# Mutating a minibinder against peptidyl-tRNA hydrolase

A lysine stands out at this site on peptidyl-tRNA hydrolase, placing a positive charge among largely nonpolar neighbors. The binder facing it has 64 residues, arranged in four strands and a helix.

Target sequence: MGVEHKQVIVLRKDLNMRKGKMVAQGAHASMRAILQLGHAAQGNFVIPLDTRIEPWLLGRFKKICVSVNSEAELLAVHDAARAAGLITALIQDAGLTEFGNVPTYTAVAVGPDREDRVDAITGGLPLL

Starting binder: GFWFIILEGTDTTITDTWYNDEGQSISFTFTPNGDTATVTMTVTNPNDDFDDVVAFRYRRRRRR

A model of the two together, with the target as the first chain:
């Protein structure tokens, strides 16, 4: 019971990444969003379970993948999430396996948070 | 594009495993203890696509 929480992962469809690469970038974004709030302690990594994260992690742990078709669109989502005060992470791939060694922005995570707050940022984006 | 997420749980852990349809996976295991959780990561059948994810975990833990 309670307010449903989710995380939305935004991937660049225009990059034509192989499926394995897209999974890796999505996982990177999803985890960076929460790991950036944490710290290393005594050989482990530890994250907080605050009111944004705990209902998500211990609830349905819901993740939704959506897409954009340009770097500009991706960065705009990240900027909007930051301006709204939401947890967000922007992933820049070093380009070592694809993209010809050119660092490339590939993914953004928005949330976890209440669905209505995340939808305000990402609700207009098409499912991947 | 499809990938699969399988969620597994015990009384003490939550595991989130990301699969693709090519046999690769990344697993994250969360162990709650009070108002924090310990996080571990496992990569199965890795290739070059996962190198940035593995490297990121240790090089970027202290940013903000």
């Amino acid at each position: 019971m309670g307010v449903e929480h989710k995380q939305v992962i935004v991937l660049r469809k225009d990059l034509n990444m192989r499926k394995g690469k897209m999974v890796a970038q999505g996982a990177h974004a999803s985890m960076r969003a929460i790991l950036q709030l944490g710290h290393a302690a005594q050989g482990n990594f530890v994250i907080p379970l605050d009111t944004r994260i705990e209902p998500w992690l211990l609830g349905r742990f819901k993740k939704i993948c959506v897409s954009v078709n340009s770097e500009a669109e991706l960065l705009a989502v990240h900027d909007a999430a930051r301006a709204a005060g939401l947890i967000t992470a922007l992933i820049q791939d070093a380009g070592l396996t694809e993209f010809g060694n050119v660092p490339t922005y590939t993914a953004v995570a928005v949330g976890p948070d209440r669905e209505d707050r995340v939808d305000a940022i990402t609700g207009g984006l098409p499912l991947l | 594009g499809f990938w699969f997420i399988i969620l597994e749980g015990t009384d003490t852990t939550i595991t989130d495993t990301w699969y693709n349809d090519e046999g690769q996976s990344i697993s994250f295991t969360f162990t709650p203890n009070g108002d924090t959780a310990t996080v571990t990561m496992t990569v199965t059948n890795p290739n070059d696509d996962f190198d940035d994810v593995v490297a990121f975990r240790y090089r970027r833990r202290r940013r903000r």

That lysine is the target's Lys63. The binder's Trp18 rests against it, while the fourth strand pairs with a target strand through backbone hydrogen bonds. All structures and binding changes here come from a model's predictions, and none is measured. Each candidate is made from, and compared with, the baseline, meaning the best design so far.

1. T36M changes a fourth-strand threonine that touches target Val46. Think of it as a neutral mutation for predicted binding; the baseline stays. Methionine also reaches target Ile47 and Pro48, so extra contact need not bring a benefit.

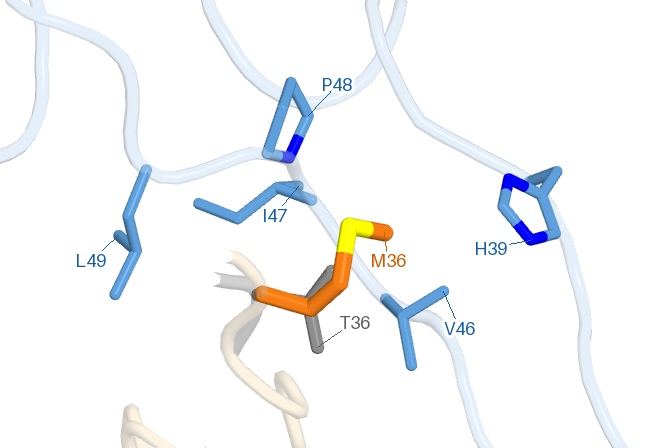
T36M, with the old side chain gray, the new one orange, and target residues including Val46, Ile47 and Pro48 blue. Each close-up shows one of several predicted models, with close polar atoms joined by dashes; the text goes by what most predictions agree on, which may be fewer bonds.

2. L7T replaces a first-strand leucine lying against target Phe61. The computed binding verdict is favorable, and Thr7 joins the baseline. It touches the same ring, so the contacts do not explain the gain, though threonine's branched side chain may suit the strand better.

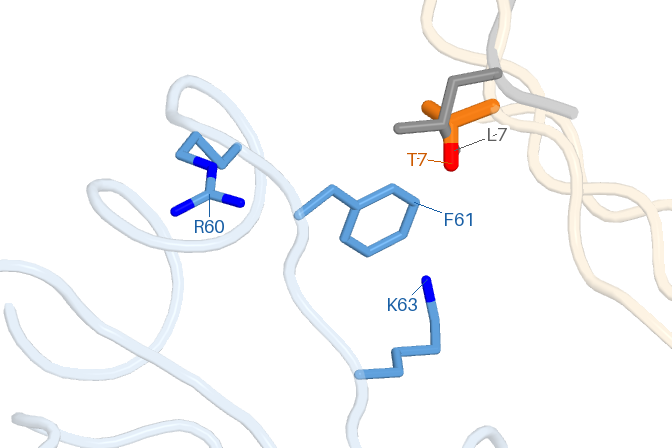
L7T beside target Arg60, Phe61 and Lys63.

3. I14V, V39I and R64L come together. In the binder's sheet, Ile14 touches target Leu57 and Phe61, while Val39 meets target Leu35 and Ile47 and pairs with the Phe45 backbone. The binder's terminal Arg64 has no lasting contact. Should these mutations be made, recognition is expected to deteriorate, so they are dropped. The model cannot place this candidate reliably. Altered sheet packing is plausible, but no single mutation can be blamed.

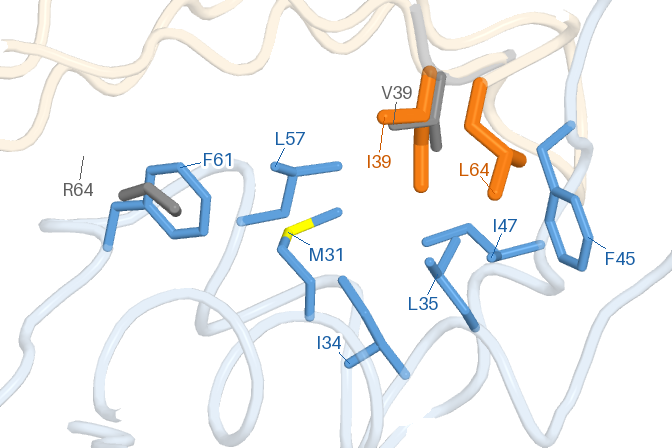
V39I and R64L, with target residues including Leu35, Phe45 and Ile47.

4. D52L replaces a helix aspartate that touches target His28 and lies near the similarly charged target Asp93. In its presence, modelled binding appears greatly diminished, and Asp52 stays. No dependable arrangement emerges. Removing a repulsion sounds helpful, but this spot may need a small polar group.

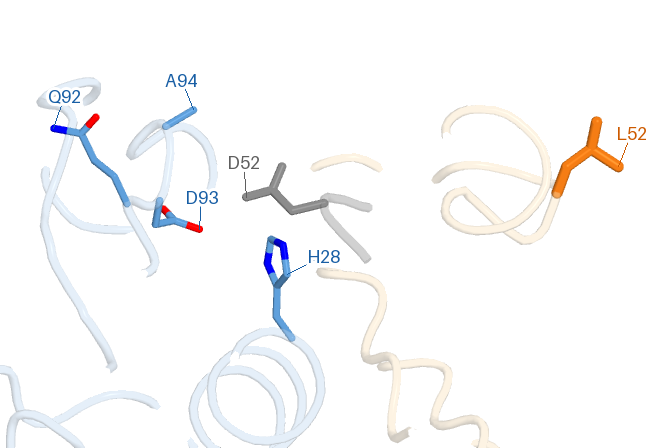
D52L laid onto the earlier design's pose, near target His28 and Asp93.

5. N47D puts a charge on a binder loop residue with no stable target contact. With it, predicted affinity stays where it was, as does the baseline. Asp47 also lacks a partner, and new contacts elsewhere, including a hydrogen bond from binder Asp49 to target Thr97, bring no evident advantage.

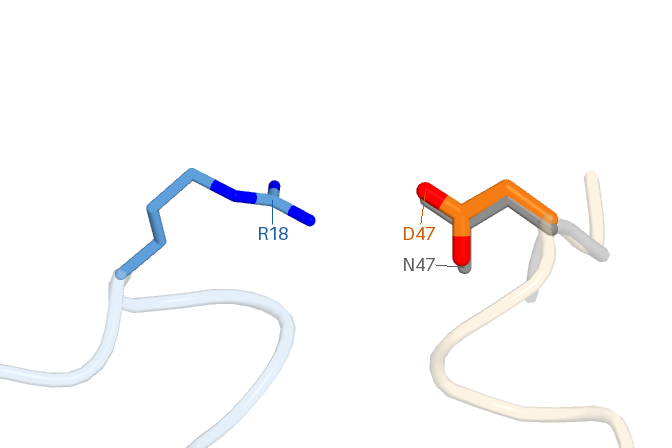
N47D with target Arg18.

6. Let's talk about R64M, at the binder's unengaged terminus. It doesn't appreciably change computed binding and is not kept. Binder Asn20 now touches target Gly20, but Met64 itself stays free, which probably explains the indifference.

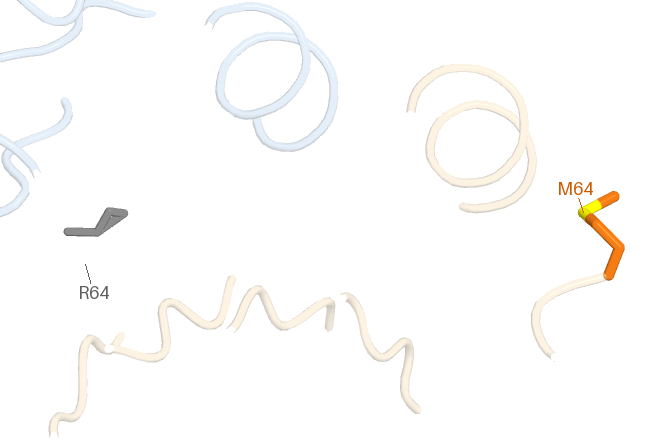
R64M, with the old binder laid onto the new pose and no target residue near enough to draw.

7. F28D swaps a third-strand ring resting on target Met31 for a carboxylate. Think of it as a downgrade to predicted binding; Phe28 stays. Aspartate still touches Met31, and hydrogen bonds appear elsewhere, but these probably cannot repay the cost of putting a charge against a nonpolar side chain.

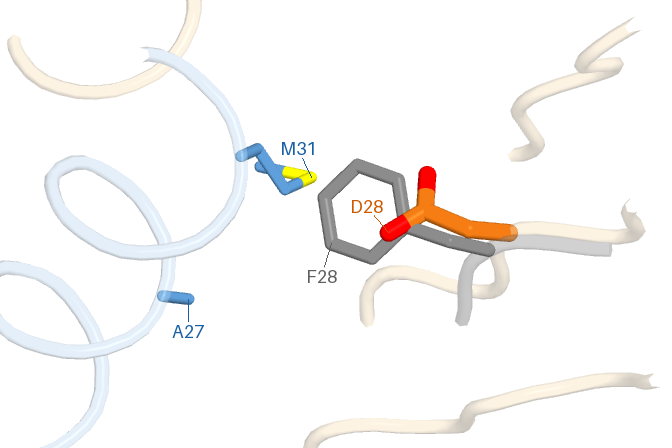
F28D beside target Ala27 and Met31.

8. D16F replaces a second-strand aspartate that touches target Phe61 and forms a salt bridge with Lys63. The modelled verdict is strongly unfavorable, so the baseline holds. The binder's placement becomes uncertain. Phenylalanine cannot pair with the lysine's charge, and its bulk may also crowd the site.

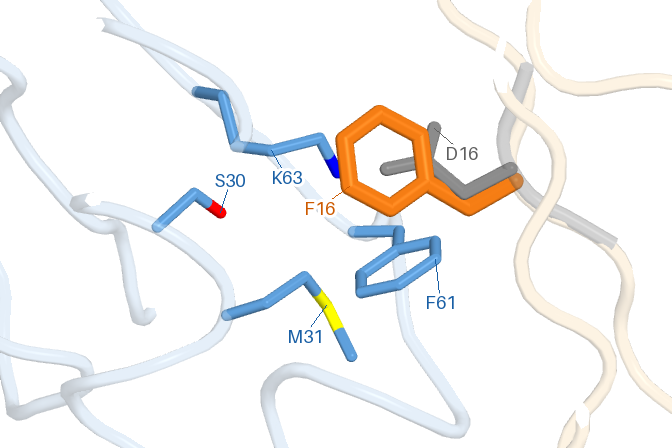
D16F among target Ser30, Met31, Phe61 and Lys63.

9. R57F changes a helix arginine that has no consistent partner. Should it be made, recognition is predicted to improve greatly, and this candidate becomes the baseline. The new ring lies against target Leu35, Asn44 and Phe45, probably covering nonpolar surface that arginine leaves open. Contacts also shift near the binder's N-terminus, where Phe2 reaches target Leu11 and Cys65.

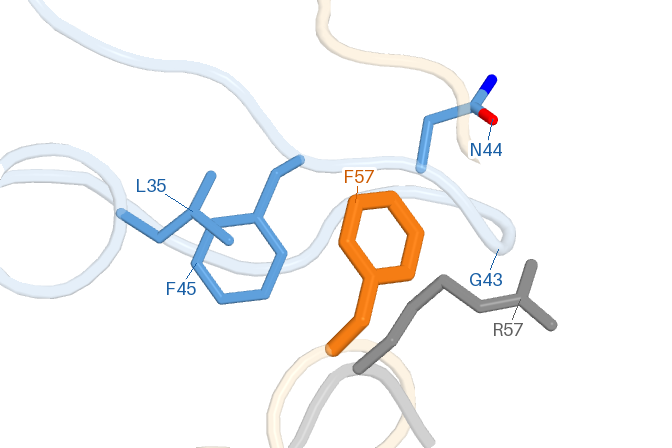
R57F with target Leu35, Asn44 and Phe45.

10. I5E and G9R alter the first strand, and R60L the helix. Binder Ile5 only grazes target Lys63, and the other two positions hold no regular contact. In the presence of all three, computed binding appears enhanced, and all are carried forward. Glu5 forms a salt bridge with Lys63, Arg9 hydrogen-bonds to the backbone of target Leu57 and Gly59, and Leu60 settles against target Leu35 and Phe45. Each is chemically sensible, but this comparison cannot divide the credit.

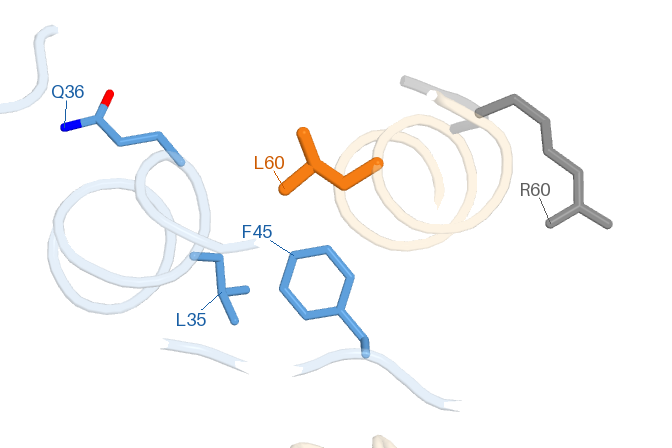
R60L near target Leu35, Gln36 and Phe45, with the old binder laid onto the new pose.

11. F4R, D16N and D35E are combined. The binder's loop residue Phe4 brushes target Val23, its Asp16 pairs with target Lys63, and its Asp35, in another loop, shares a backbone hydrogen bond with target Leu49. With these mutations, expected affinity stays about level, and none is kept. Arg4 touches Val23 but approaches the positive target Lys19, Asn16 hydrogen-bonds to Lys63, and Glu35 preserves the backbone bond. A neutral polar partner may suffice for Lys63 with Glu5 present, though opposing effects could be cancelling.

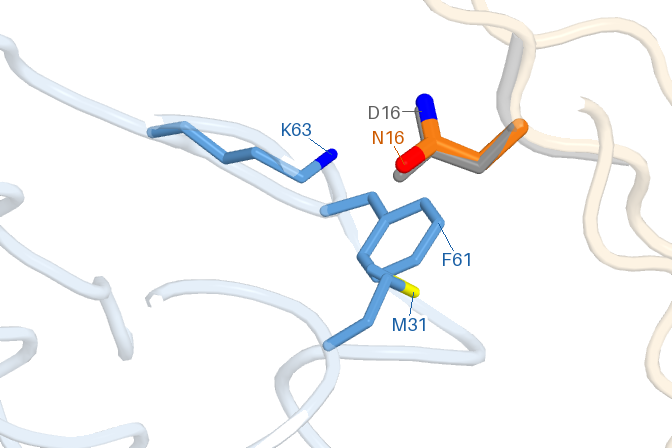
D16N with target Met31, Phe61 and Lys63.

12. Let's talk about F50I, which shrinks a helix residue resting on target Ala24. It hurts predicted binding, so Phe50 remains. Isoleucine scarcely reaches Ala24, and binder Phe2 loses touch with target Met22 and Leu128. A large side chain seems necessary to fill the space opposite so small a residue.

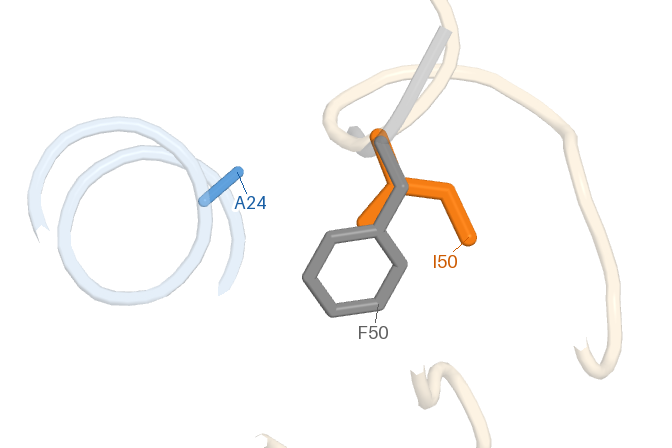
F50I opposite target Ala24.

13. L60A trims the helix leucine that touches target Leu35 and Phe45. Think of it as a downgrade to modelled binding, leaving the baseline in place. Alanine retains Phe45 but loses Leu35, suggesting that reach matters as well as nonpolar character.

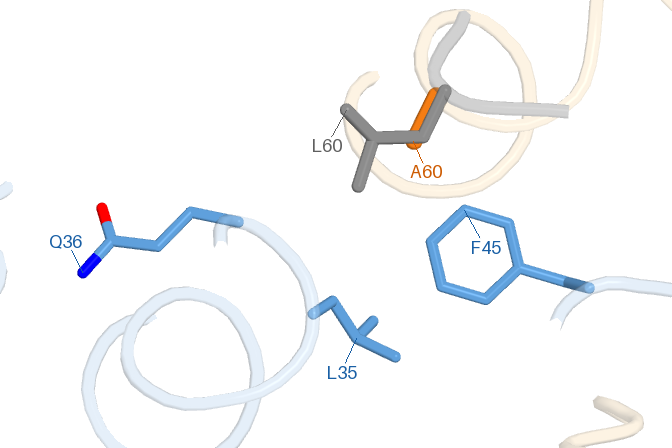
L60A beside target Leu35, Gln36 and Phe45.

14. F2Y, R9A and F57R alter three regions. The binder's loop residue Phe2 touches target Met22, Val23 and Leu128, its Arg9 bonds to the target backbone, and its Phe57 covers target Leu35 and Phe45. Looking at the set, the predicted verdict is strongly unfavorable, and it is discarded. No trustworthy complex is available to inspect. Candidate 9 makes the loss of Phe57 a likely contributor, but the other mutations may matter too.

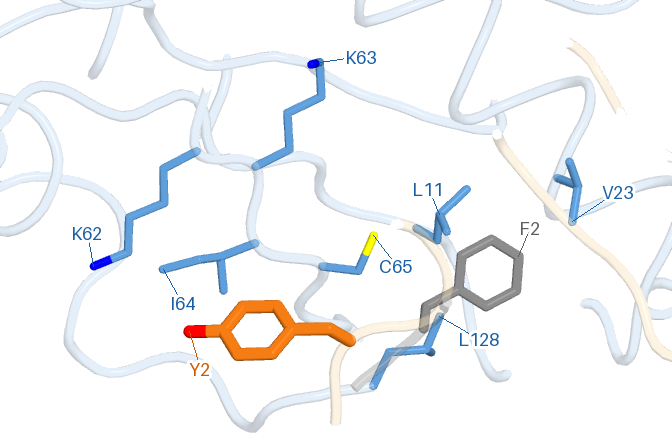
F2Y with target residues including Leu11, Val23 and Leu128.

15. D16L puts leucine in place of the aspartate beside target Phe61 and Lys63. Should it be made, recognition is expected to deteriorate, so Asp16 stays. Leucine touches both residues without a salt bridge, and binder Trp18 loses target Ile9 and Gly26. Taken with the phenylalanine and asparagine candidates, this suggests that Lys63 prefers a compact polar neighbor.

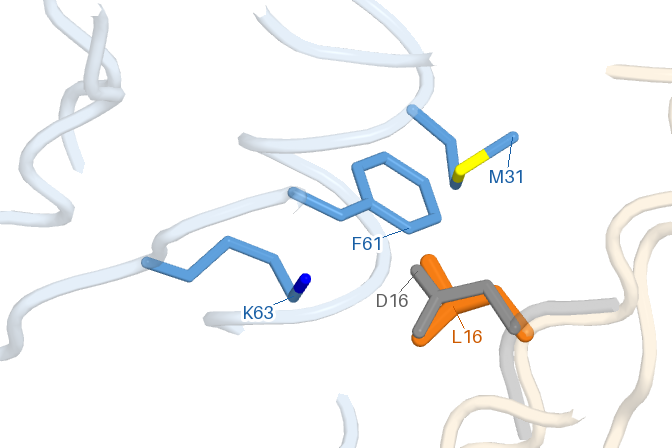
D16L near target Met31, Phe61 and Lys63.

16. D21Q neutralizes a binder loop aspartate that forms a salt bridge with target Arg18, touches Lys19 and hydrogen-bonds to the Gly20 backbone. In its presence, computed binding appears unaffected, and the baseline stands. Glutamine maintains none of these contacts. They may be worth little because water competes for the same polar groups.

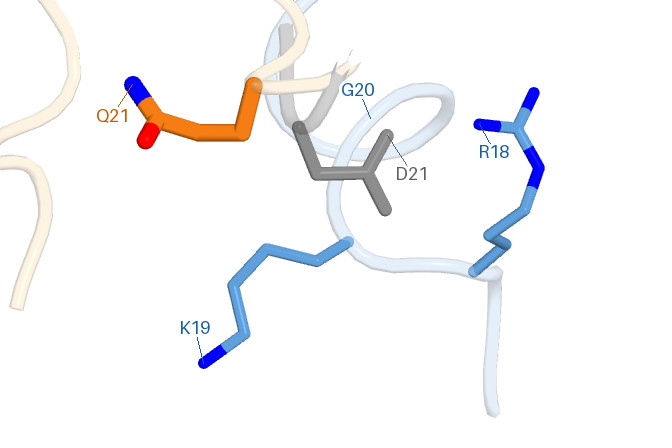
D21Q with target Arg18, Lys19 and Gly20.

17. L60R returns arginine to the helix position covering target Leu35 and Phe45. With it, predicted affinity falls, and Leu60 is retained. Arginine finds no lasting partner. Because binder Glu5 and Arg9 remain, this comparison isolates a contribution from leucine, probably through nonpolar packing.

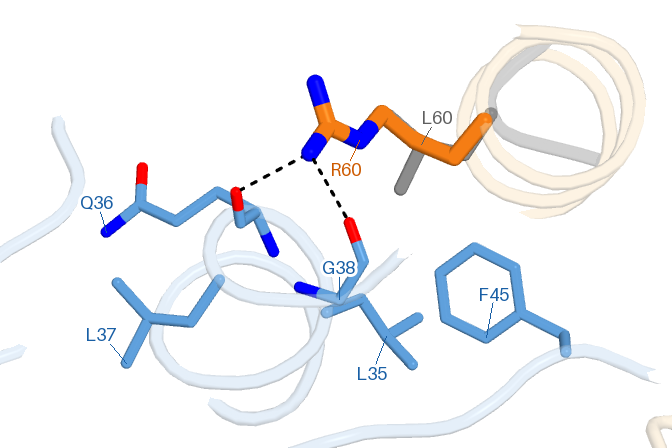
L60R with target residues including Leu35, Gln36 and Phe45.

The best design is candidate 10, which carries I5E, L7T, G9R, R57F and R60L. Its interface is modelled with confidence, and its predicted binding is far better than that of the start.

Final binder: GFWFEITERTDTTITDTWYNDEGQSISFTFTPNGDTATVTMTVTNPNDDFDDVVAFFYRLRRRR

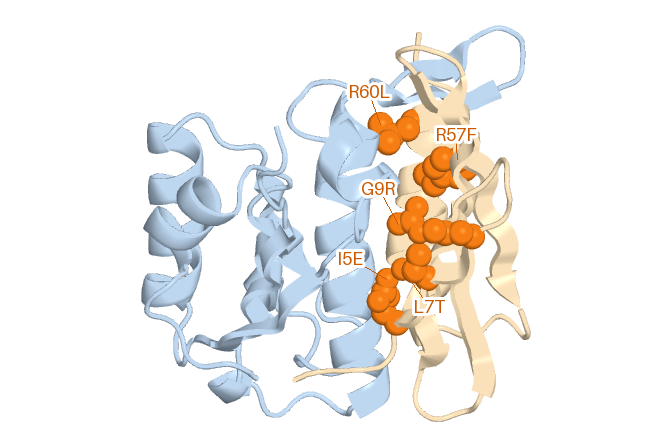
The final complex, with the target pale blue, the binder pale orange and side chains that differ from the start as orange spheres.

The predictions favor substantial nonpolar side chains over target Leu35 and Phe45, supplied by binder Phe57 and Leu60. They also favor rings at binder positions 28 and 50, facing target Met31 and Ala24, and threonine over leucine at position 7. Target Lys63 is best served by a small polar residue at binder position 16. The binder's Glu5 and Arg9 add plausible polar contacts, and its Trp18, Phe30 and fourth-strand backbone form much of the interface, though none of these is tested alone. The choices to avoid in the binder are nonpolar residues at 16, leucine at 52, aspartate at 28, smaller side chains at 50 or 60, and arginine at 57 or 60.